# Fitting a minibinder to the helices of a DUF2089 protein

A lone proline stands among the leucines, alanines and polar residues of a helical site on the target, a bacterial DUF2089 domain-containing protein. The binder is a 91-residue helical miniprotein.

Target sequence: MRKILERCPSCGAHLEVTRLSCPSCGTVIEGHYSPCTFCKLSPDSLRFLEIFVRCRGNIKEMERELGISYPTIRNRLNQVIRELGYEVRAEEEPESRIKRQEILQMLDDGKISPNEAAQMLKALKR

Starting binder: GPSPAEQARIERKNRFIIRQVRKKFAGAKTERDFELVAYIMIGAVEYVQGRSAQRKIIALMKQLQRKVAGLDNEELKQLLKDGIELAEAAQ

Predicted complex (target, then binder):
């Protein structure tokens, strides 16, 4: 079963759902319904978002599950944000705290030295 | 609350981070070293879990603050002051 179309292939306007039918009992529901907000995501972005939610946004867990680096995870998340119709903000204060937590997690995991962690934290400039 | 096993894991991770911070601080000799120590202390106090672990790092930050008090580096002094105040407010 295919993912619902969000836009008209001829003119690009937003589609609406006007009819739902139950294949089990034949019930038909007619109306004017918009597709889910996440229906505009590509299949790859929707899969990424599912994993992001399952991991509760834990980047280390996502690196393990997806086998990709933190910069790639960040770029994929930014792509999801753009596909939802939002601009990717350059000055997200919570992102800076998340980056600091990730650096400390790397130190805790033995992946980097204390000197490397300190240099990376300083490079964030807050 | 956390299980006894989870609490032990948290305490072991806190001890490891605190040890790394102490080691970095003990080896610090230059103004650049003190700046790097300040950044790792601020990150570590946010990372460790529990008031006891946080207080140990705050104590180290205050030790560094005293050590750099005579330096002509107002940015470093302000960084430590702000970091200590934020960490204490979170207690």
């Amino acid at each position: 079963m295919r993912k619902i179309l969000e836009r008209c292939p001829s003119c690009g306007a937003h589609l609406e759902v006007t009819r739902l039918s139950c294949p089990s009992c034949g019930t038909v529901i007619e109306g004017h319904y918009s597709p889910c907000t996440f229906c505009k995501l590509s299949p790859d972005s929707l899969r990424f978002l599912e994993i992001f939610v399952r991991c509760r946004g834990n980047i280390k867990e996502m690196e393990r599950e997806l086998g990709i680096s933190y910069p790639t995870i960040r770029n994929r998340l930014n792509q999801v944000i753009r596909e939802l119709g939002y601009e990717v903000r350059a000055e997200e204060e919570p992102e800076s705290r998340i980056k600091r937590q990730e650096i400390l997690q790397m130190l805790d995991d033995g992946k980097i030295s204390p000197n490397e962690a300190a240099q990376m934290l300083k490079a964030l400039k807050r | 609350g956390p299980s006894p096993a989870e609490q032990a894991r948290i305490e072991r991770k806190n001890r490891f981070i605190i040890r790394q911070v102490r080691k970095k601080f003990a080896g610090a000799k230059t103004e650049r070293d003190f700046e790097l120590v300040a950044y790792i202390m601020i990150g570590a106090v946010e990372y460790v879990q529990g008031r006891s672990a946080q207080r140990k790092i705050i104590a180290l930050m205050k030790q560094l603050q005293r050590k750099v008090a005579g330096l002509d580096n107002e940015e470093l002094k302000q960084l430590l002051k702000d970091g200590i105040e934020l960490a204490e407010a979170a207690q």

All structures and binding outcomes here are predictions, untested by experiment. Every change is made in the binder, and each variant is built on and compared with the best design so far.

## Where binder helices 1 and 2 meet the target

What does Y39→Q do in helix 2? Predicted affinity is far lower. Y39 lies against target L121 and K122, whereas the glutamine variant cannot be placed reliably. A small polar amide probably cannot cover the leucine and the lysine's hydrocarbon stem as a ring does.

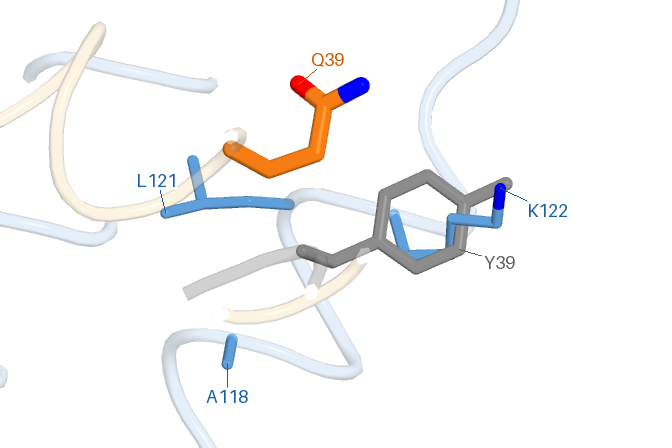
Y39→Q near target A118, L121 and K122, with the old side chain gray, the new one orange and target residues blue. Throughout, dashed lines are the polar contacts of just the one model drawn; the text goes by what most predictions agree on, which may be fewer bonds.

How does K24→L, in helix 1, compare? It ranks far higher and is carried forward. Both side chains touch target P114 and N115, though leucine gives up a hydrogen bond to N115. A nonpolar neighbor for the proline ring seems to be worth more than that bond.

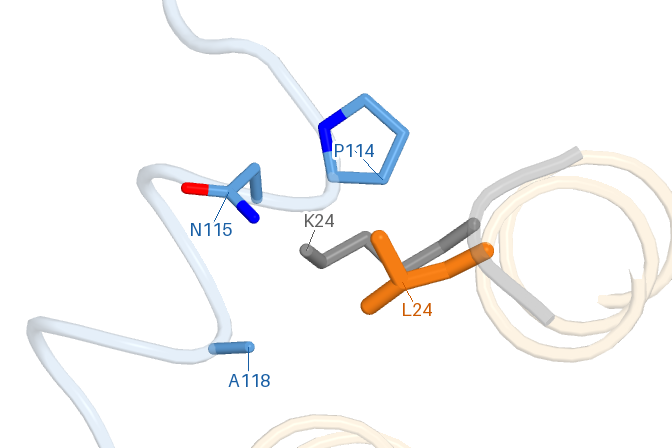
K24→L with target P114, N115 and A118.

What follows from G43→M in helix 2? The variant underperforms badly in silico. Glycine only grazes target L104, and with methionine the model finds no dependable binding arrangement. The helix may pass too close to the target for a long side chain.

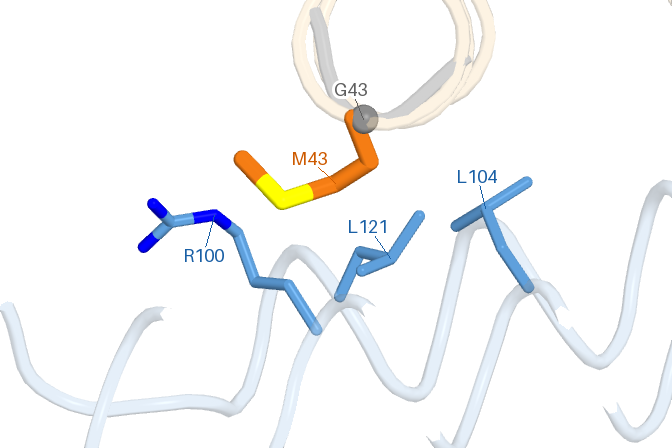
G43→M, overlaid on the earlier pose, with target R100, L104 and L121.

And A44→M, one position along? This variant is expected to be a much weaker binder. A44 makes only faint contact with target L104, and the variant's placement is uncertain. Crowding is a plausible cause, since light contact need not mean spare room.

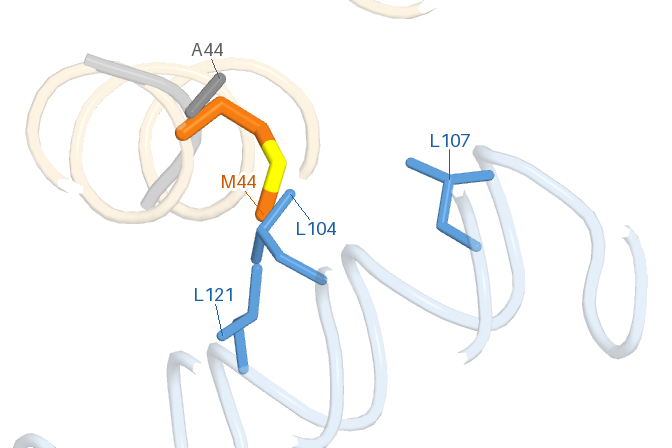
A44→M, overlaid on the earlier pose, with target L104, L107 and L121.

Where does I40→R, also in helix 2, rank? It ranks far lower. Isoleucine nestles among target P114, A118 and L121, while arginine yields no trustworthy complex. Burying a charge among these nonpolar residues is probably costly.

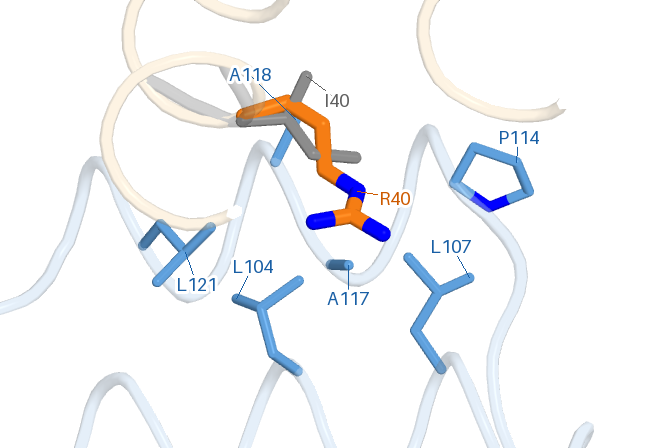
I40→R, overlaid on the earlier pose, with target L104, L107, P114, A117, A118 and L121.

What is the effect of Y39→R? It is expected to reduce affinity sharply. Arginine keeps contact with target K122, which binder E35 now also leans against, but loses target L121. Together with the glutamine result, this suggests that covering L121 matters, and a positive charge beside K122 may add to the cost.

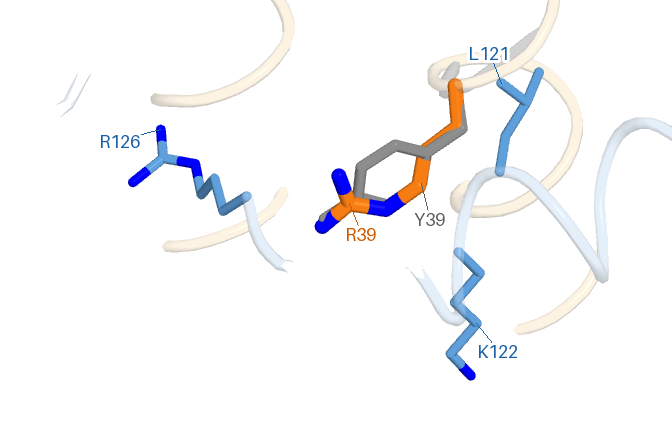
Y39→R with target L121, K122 and R126, the old binder overlaid on the new pose.

How does the isomer swap I40→L fare? Predicted affinity is higher, so L40 joins L24 in the best design so far. Leucine still meets target P114 and A118 but no longer L121, and binder R32 is no longer close to the like charge of target K122. Less repulsion, or leucine's greater preference for helices, could explain the gain.

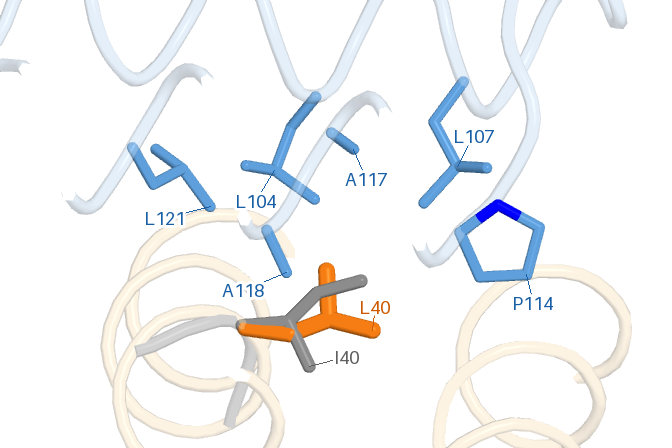
I40→L with target L104, L107, P114, A117, A118 and L121, the old binder overlaid on the new pose.

## Binder helix 4 and the two ends of helix 2

What happens with D82→E in helix 4? The rank is about the same, and D82 stays. Neither acid holds a lasting contact with the target, so the extra length has no evident partner.

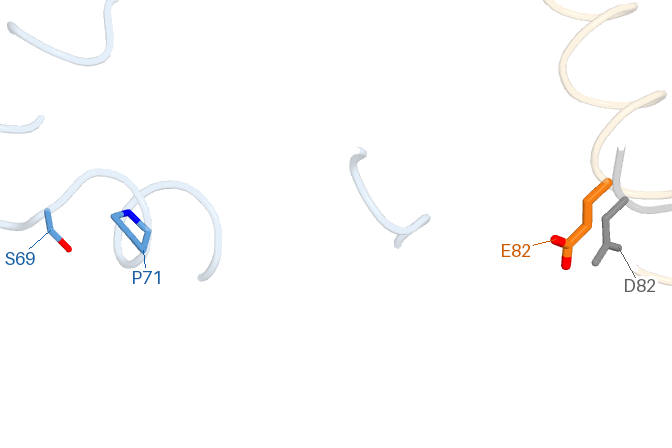
D82→E with target S69 and P71.

What about R32→N, early in helix 2? Predicted affinity is essentially unchanged, and R32 is retained. Arginine brushes target Q119 and asparagine brushes target K122. Both contacts seem too marginal to matter.

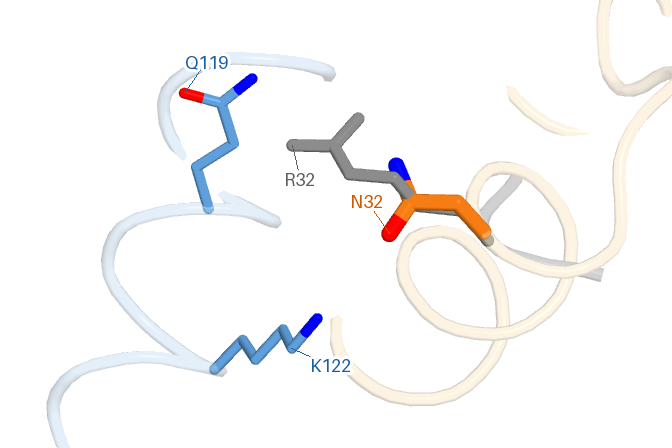
R32→N with target Q119 and K122.

At the other end of that helix, how does Y47→R perform? It underperforms in silico by a wide margin. Tyrosine rests on target L104, Q105 and D108, hydrogen bonding to the last two. Arginine still touches L104 and Q105, hydrogen bonds to target Q101 and Q105, and forms a salt bridge with D108.

However, binder K13 loses its own contact and salt bridge with D108, and binder F16 replaces I17 against target L107. The new salt bridge may simply displace an existing one while unsettling helix 1.

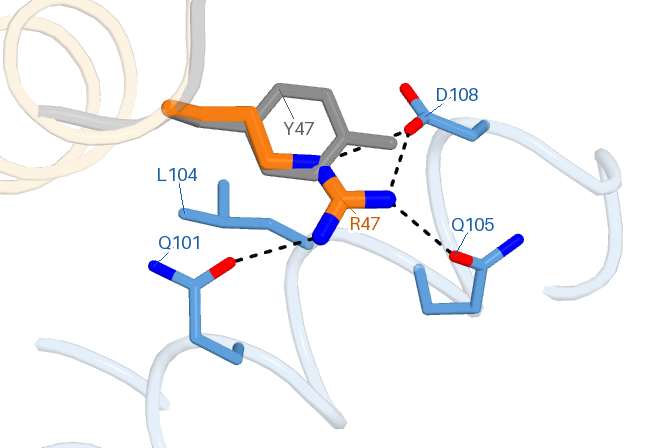
Y47→R with target Q101, L104, Q105 and D108, the old binder overlaid on the new pose.

What comes of adding a charge to helix 4 with L86→E? The variant ranks about level and is not kept. Neither side chain engages the target consistently. Binder E46 stops resting against target R97, at no apparent cost.

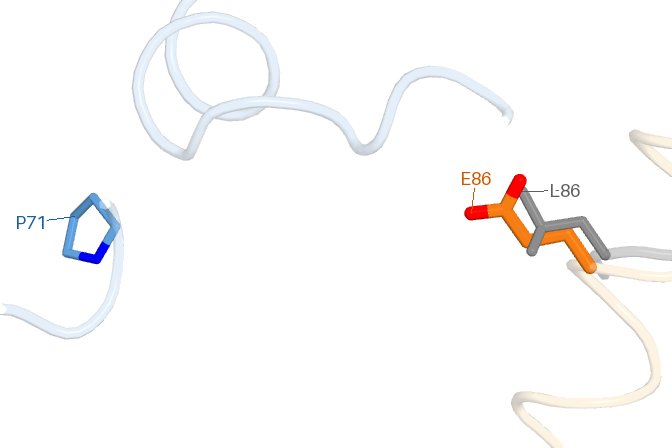
L86→E with target P71.

## From binder helix 1 across to helix 4

How does Q20→M in helix 1 turn out? It is expected to bind about equally well, so Q20 remains. Both residues reach target L107 and P114, suggesting that this spot accepts polar and nonpolar chains of similar length.

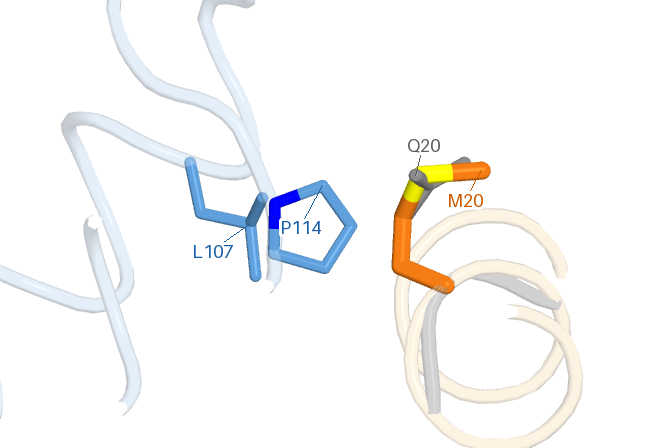
Q20→M with target L107 and P114, the old binder overlaid on the new pose.

What does removing a hydroxyl with Y47→F do? Predicted affinity holds steady, and Y47 stays. Phenylalanine preserves the contacts with target L104, Q105 and D108 without the hydrogen bonds. Read alongside the arginine variant, this points to the aromatic ring as the important feature.

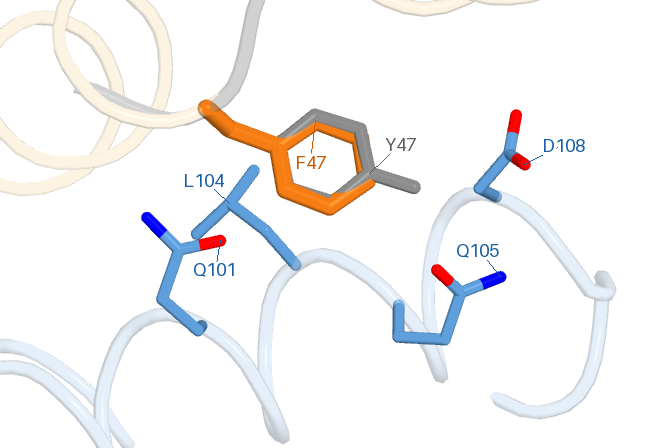
Y47→F with target Q101, L104, Q105 and D108, the old binder overlaid on the new pose.

Where does D82→Y leave the design? It performs comparably in silico and is not adopted. Aspartate has no stable partner, and tyrosine only skims target Y70, outside the main site and apparently too lightly to help.

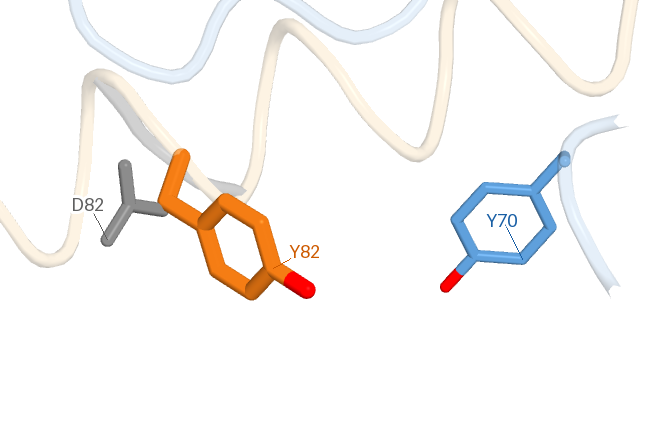
D82→Y with target Y70, the old binder overlaid on the new pose.

## The middle of binder helix 2

How does G43→A compare? It ranks about the same, so G43 remains. Where glycine hardly reaches target L104, alanine meets both L104 and L121. Binder I17 also gains contact with L104, while binder L40 loses target A118. These shifts may cancel, and there appears to be room for a methyl group but not for methionine.

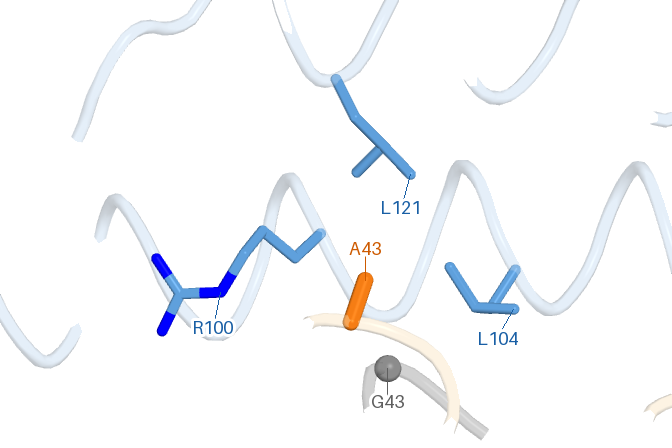
G43→A with target R100, L104 and L121.

What results from L40→Q? The change is expected to reduce affinity greatly. Leucine sits against target P114 and A118, but the glutamine variant has no reliably modelled fit. Since arginine also fares poorly here, the patch seems to disfavor polar groups whether charged or neutral.

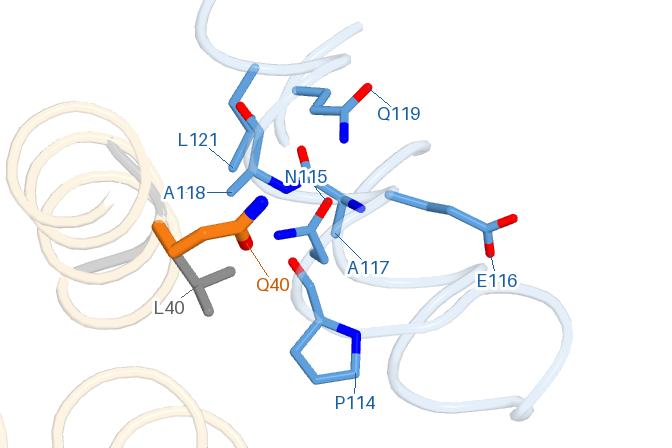
L40→Q, overlaid on the earlier pose, with target P114 through Q119 and L121.

What does A44→L bring? Predicted affinity is much lower, and A44 is kept. Leucine turns alanine's faint touch on target L104 into fuller contact with L104 and L107, but binder Y39 loses target L121. As with methionine, bulk here may push helix 2 out of its preferred position.

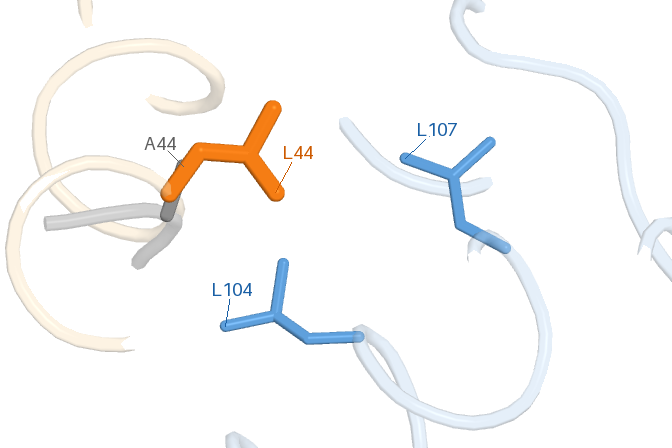
A44→L with target L104 and L107.

## The whole interface

The best design overall carries K24→L and I40→L. It ranks far higher than the start, and its interface is predicted with confidence.

Final binder: GPSPAEQARIERKNRFIIRQVRKLFAGAKTERDFELVAYLMIGAVEYVQGRSAQRKIIALMKQLQRKVAGLDNEELKQLLKDGIELAEAAQ

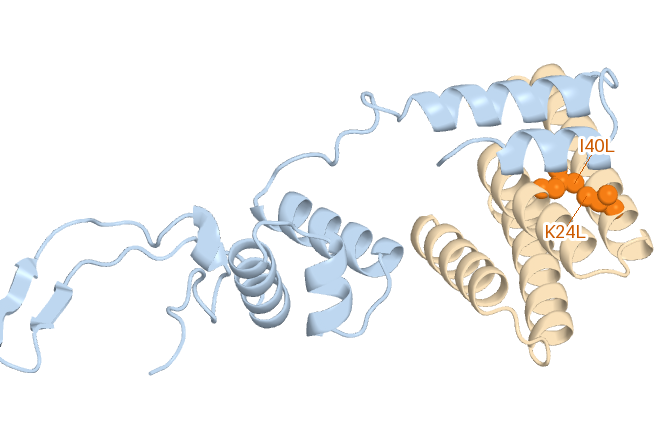
The final complex, with the target pale blue, the binder pale orange and side chains that differ from the start as orange spheres.

The predictions favor nonpolar side chains around target P114: leucine over lysine at binder position 24, and leucine over isoleucine at 40. They also favor aromatic rings along helix 2, with tyrosine at 39 covering target L121 and K122, and tyrosine or phenylalanine at 47 covering target L104, Q105 and D108. Between those rings, small residues rank best: glycine or alanine at 43, and alanine at 44.

Modelled salt bridges border this core, linking binder K13 to target D108, binder E35 to target K122, and binder E46 to target R97 and R100. Binder F16, I17 and L36 add nonpolar contact, though no variant directly tests them or the bridging residues. Binder positions 20, 32, 82 and 86 tolerate the changes tried.

The predictions weigh against glutamine or arginine at binder positions 39 and 40, arginine at 47, and bulky side chains at 43 or 44, even where such a change creates new contacts.